Designing an antibody Fv against an AAA+ ATPase domain-containing protein

The target is an AAA+ ATPase domain-containing protein from Candidatus Hadarchaeia.

Target sequence: MRIILTGDRGVGKTTVCRRVIEIARKKGLSCVGTITSQQGEDLLVEDISTGERRLLAVVAGSREIPDGIPSCHFLFSREGIEFGRGALRKEGDLLIIDEFGRLELTGRGFDNALAAFKKHRSAILVVRDILKDELLEKLDGVDLRVVEITERNREEAPREIFELACGDVNAH

Starting Fv, with VH and VL each numbered sequentially: VH: EVQLVESGGGLVKPGGSLKLSCAASGFTFSDYSMSWVRQSPEKRLEWVATIARYGALTYYPDSVKGRFTISRDNAKNTLYLQMSSLRSDDTAIYYCTRSYTVQLPFAYWGQGTILTVSS VL: DIVVTQSPKFMSTSAGDRVSITCKARQDIQSYLNWYQQKPGQSPKLLIYRASNRHTGVPDRFTGSGSGTDFTLTISSVQSEDVADYFCQQDLRPSFTFGAGTKLELK

All structures and binding effects described here are computed, not measured.

Step 1. VH P105→Y, in CDR-H3, leaves predicted binding essentially unchanged. Neither side chain keeps a steady contact with the target, and gains elsewhere in the interface appear to balance losses. The starting design remains the running best.

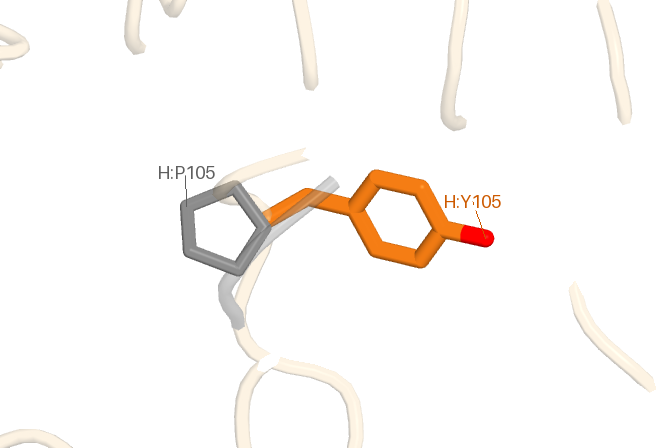
VH P105→Y, with the old side chain gray and the new one orange; target residues, blue in close-ups, are too distant to be drawn here. Dashes in these pictures mark polar contacts in a single prediction; the discussion ignores those that don't recur across predictions.

Step 2. VH Y54→N, in CDR-H2, is predicted to impair binding severely. The tyrosine lies against target R159 and E160, a broad contact that the smaller asparagine probably cannot supply. The variant cannot be placed reliably on the target and is dropped.

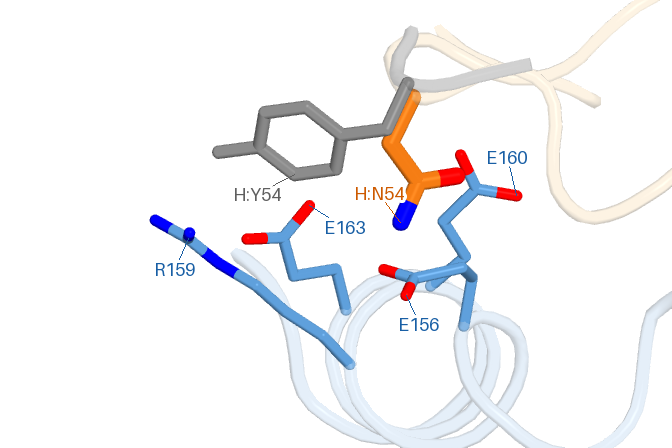
VH Y54→N overlaid on the earlier pose, with target E156, R159, E160 and E163.

Step 3. With VH D31→Q, VH T101→L and VL F96→Y, computed binding goes down. In CDR-H3, VH T101 hydrogen-bonds to the backbone of target V169, whereas leucine has no hydroxyl and only grazes target N170. VL Y96 trades packing for a hydrogen bond to target R145, and VH position 31 has no steady contact either way. The lost threonine contacts are a plausible but unisolated cause, and none of the swaps is kept.

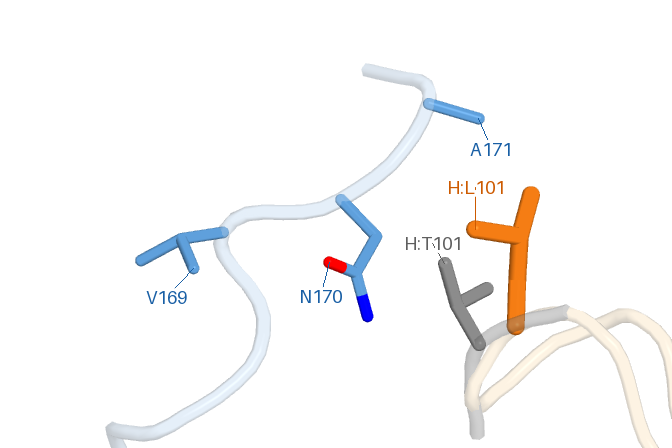
VH T101→L beside target V169, N170 and A171.

Step 4. Combining VL Q27→R and VL R93→Y reduces predicted binding. The new CDR-L1 arginine forms a salt bridge with target D140. In CDR-L3, tyrosine still rests on target L144 but loses the hydrogen bonds to the backbone of target L139 and V142. Those bonds seem to outweigh the new bridge, and the pair is dropped.

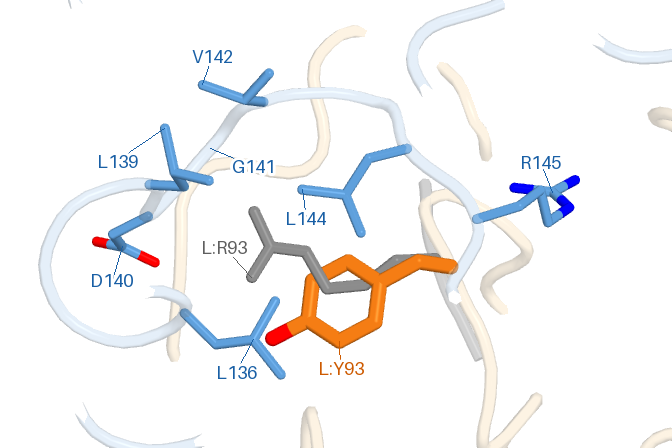
VL R93→Y with nearby target residues, including L139, V142 and L144.

Step 5. VH R53→K, in CDR-H2, makes little difference to computed binding. Lysine preserves the salt bridge to E163 on the target helix, suggesting that either positive side chain can serve. The running best keeps arginine.

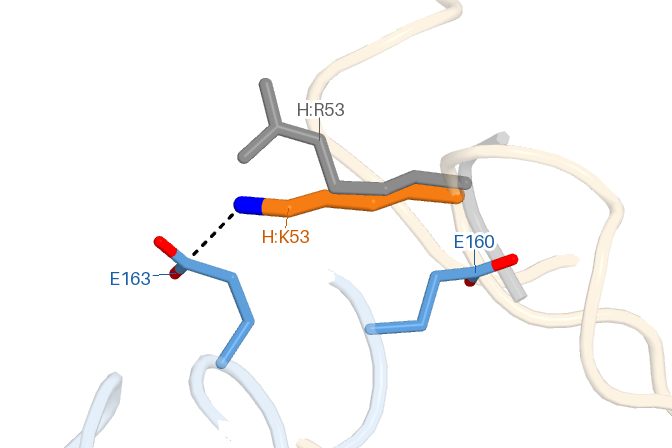
VH R53→K beside target E160 and E163.

Step 6. The VL Y32→N variant is predicted to bind more weakly. This CDR-L1 tyrosine both presses against target D143 and hydrogen-bonds to it, while the shorter asparagine hardly reaches it. VL Q30 also loses its bond to that aspartate, and a new bond from VL Q27 to target D140 apparently fails to compensate. Tyrosine stays.

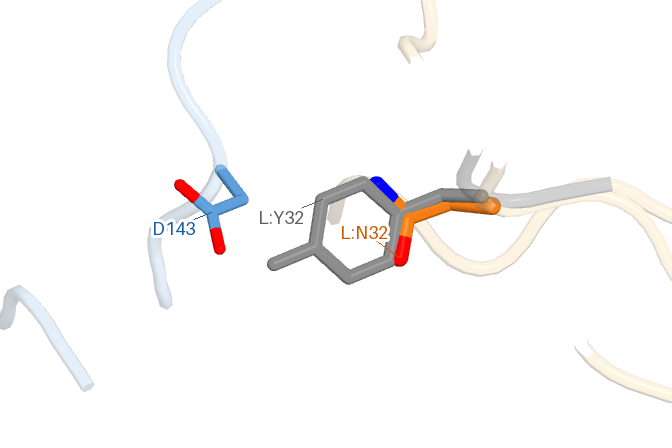
VL Y32→N beside target D143.

Step 7. With VH R53→Y, computed binding goes down sharply, and the swap is dropped. No dependable bound structure emerges, but neutral tyrosine cannot form the salt bridge to target E163. Since lysine is tolerated, positive charge is probably what this position needs.

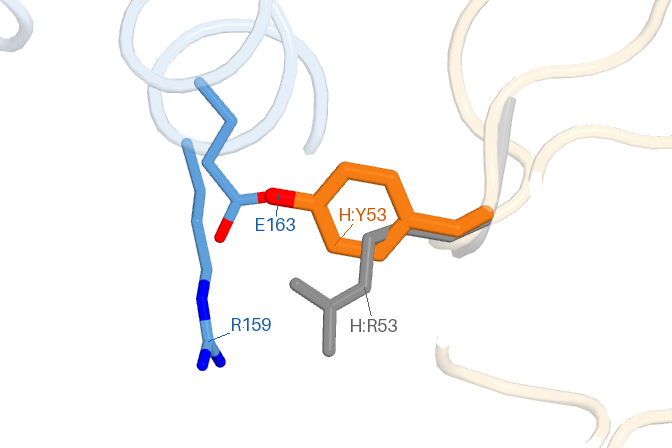
VH R53→Y overlaid on the earlier pose, with target R159 and E163.

Step 8. Together, VH A56→Q and VL F96→A are predicted to impair binding greatly. In the running best, VH A56 sits against target E156 and VL F96 against target R145. Glutamine may crowd the helix, or losing the ring may leave a gap, but the variant's placement is too uncertain to tell. Neither swap is kept.

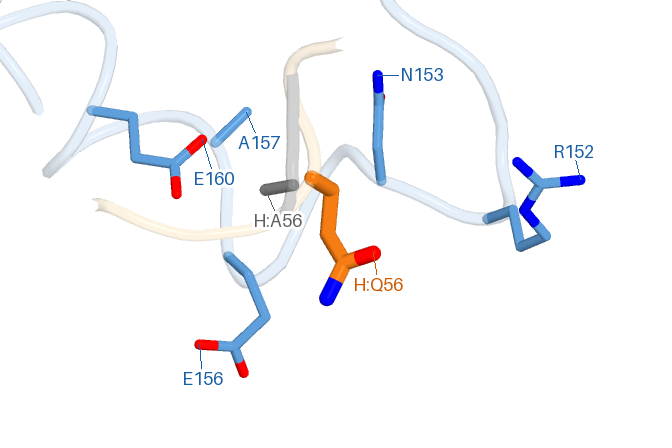
VH A56→Q overlaid on the earlier pose, with target R152, N153, E156, A157 and E160.

Step 9. VL L92→Y with VL F96→Y, both in CDR-L3, leaves predicted binding much reduced. The leucine normally lies along target G141, V142 and D143, and the phenylalanine against target R145. Each tyrosine brings a hydroxyl that could be costly to bury, although without a trustworthy model this is conjecture. The pair is dropped.

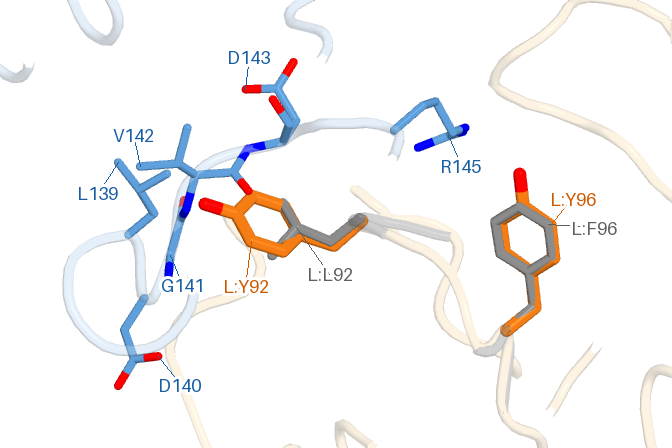
VL L92→Y and F96→Y overlaid on the earlier pose, with target L139 to D143 and R145.

Step 10. VL L92→F with VL P94→S is predicted to improve binding. Phenylalanine covers the same target loop as leucine, so a ring alone is unlikely to explain step 9. Serine exchanges proline's contact with target R145 for a hydrogen bond to the strand backbone at target V146, while VL F96 also loses its packing on that arginine. Either swap may supply the gain, and both enter the running best.

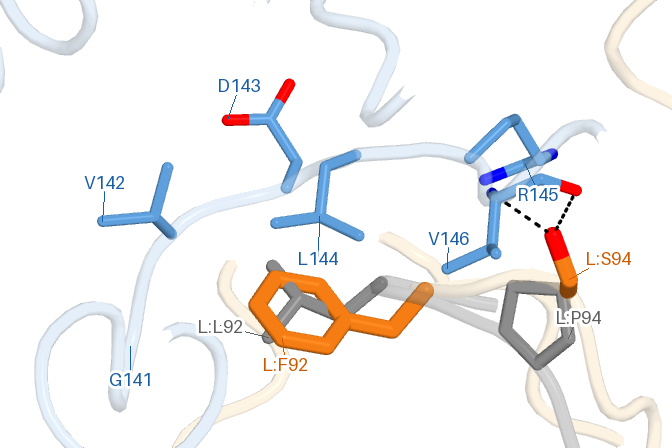
VL L92→F and P94→S along target G141 to V146.

Step 11. With VH A52→K and VH Y100→R, the Fv is predicted to bind far more weakly. The alanine touches target E160, while the tyrosine has no steady partner. Lysine might seem to suit a glutamate, but its charge may be poorly accommodated near hydrophobic target L164. No reliable structure clarifies the cause, and both swaps are dropped.

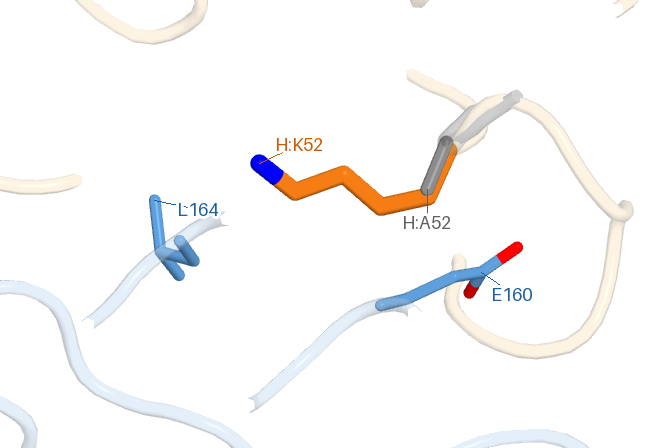
VH A52→K overlaid on the earlier pose, with target E160 and L164.

Step 12. With VH A52→L, L104→F and P105→Y, computed binding goes up. VH L52 keeps the contact with target E160 and also reaches L164, so a larger nonpolar group appears to fit. In CDR-H3, VH F104 now lies against target R145, and VH Y105 brushes target A171. The P105→Y swap made little difference alone in step 1, which points tentatively to the other two. All three are carried forward.

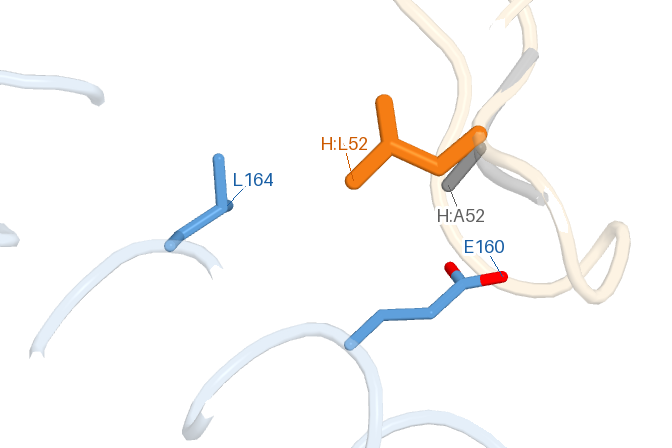
VH A52→L beside target E160 and L164.

Step 13. VH Y59→V, VL D28→T and VL R93→T together cause a large fall in predicted binding. The first two positions touch the target only lightly in the running best. Suspicion therefore falls on VL R93, whose bonds to the target loop threonine is probably too short to replace. The variant has no convincing bound model to test this, and it is dropped.

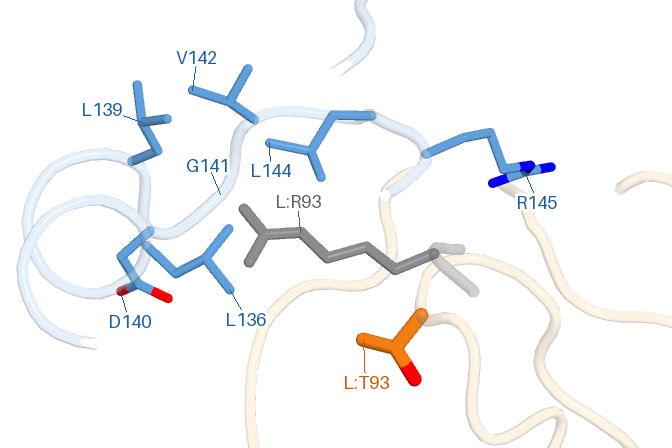
VL R93→T overlaid on the earlier pose, with target residues including L139, V142 and L144.

Step 14. The VH L57→I variant is predicted to bind more tightly. Both isomers contact target V147 and E160 from CDR-H2, so the direct contacts do not explain the gain. Isoleucine branches closer to the backbone and may settle the loop differently: VH A56 gains a backbone hydrogen bond to target N153, and VH Y59 bonds to the backbone of target V146. The swap joins the running best.

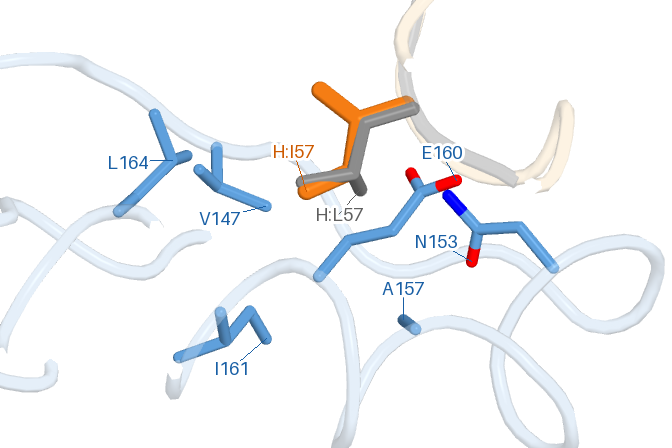
VH L57→I among target V147, N153, A157, E160, I161 and L164.

Step 15. VL R93→V reduces predicted binding. Valine merely skims target R145, giving up the bonds to target L139 and V142 and the contact with L144. Neighbouring VL S94 also loses its bond to target V146. This single swap supports the role inferred for arginine in steps 4 and 13, and arginine stays.

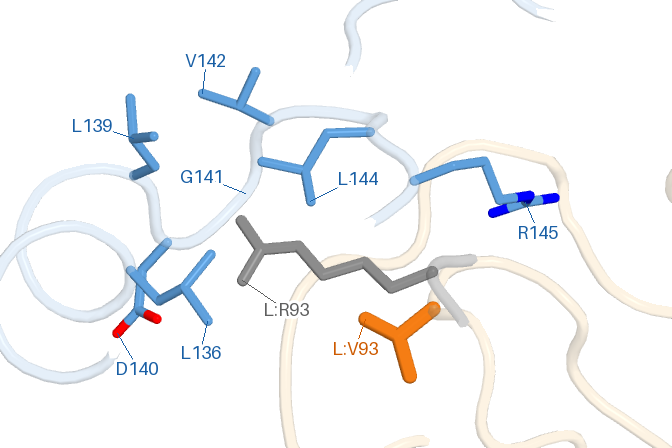
VL R93→V with target residues including L139, V142, L144 and R145.

Step 16. After VH Y100→F, in CDR-H3, predicted binding is about the same. The tyrosine by now rests on target A171 and H172, and phenylalanine retains the histidine contact, so the hydroxyl seems dispensable. The running best keeps tyrosine.

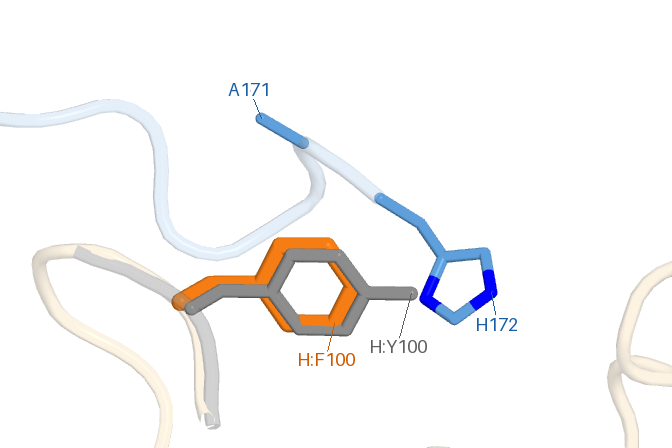
VH Y100→F beside target A171 and H172.

The best design overall comes from step 14 and is predicted to bind far more tightly than the start. It carries VH A52→L, L57→I, L104→F and P105→Y, with VL L92→F and P94→S.

Final Fv: VH: EVQLVESGGGLVKPGGSLKLSCAASGFTFSDYSMSWVRQSPEKRLEWVATILRYGAITYYPDSVKGRFTISRDNAKNTLYLQMSSLRSDDTAIYYCTRSYTVQFYFAYWGQGTILTVSS VL: DIVVTQSPKFMSTSAGDRVSITCKARQDIQSYLNWYQQKPGQSPKLLIYRASNRHTGVPDRFTGSGSGTDFTLTISSVQSEDVADYFCQQDFRSSFTFGAGTKLELK

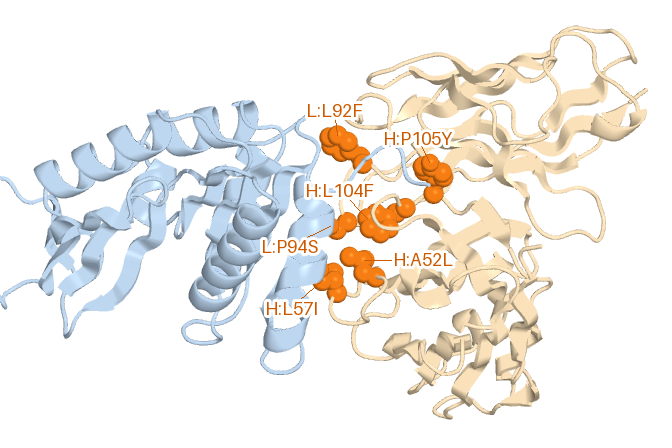
The final complex, with the target pale blue, the Fv pale orange and the side chains that differ from the start as orange spheres.

Against the target helix bearing E160, E163 and L164, the predictions favor a positive side chain at VH 53, tyrosine at VH 54 and isoleucine over leucine at VH 57. Along the target loop from L139 to L144, they favor long side chains that donate hydrogen bonds: arginine at VL 93 for the backbone, and tyrosine at VL 32 for target D143. Leucine at VH 52, phenylalanine at VH 104 and VL 92, and serine at VL 94 are also favored, though only as parts of combined swaps.

The predictions argue against removing the charge at VH 53, shrinking VH Y54 or VL Y32 to asparagine, and replacing VL R93. With less certainty, because the swaps come in groups, they also disfavor lysine at VH 52, glutamine at VH 56, leucine at VH 101 and tyrosine at VL 92.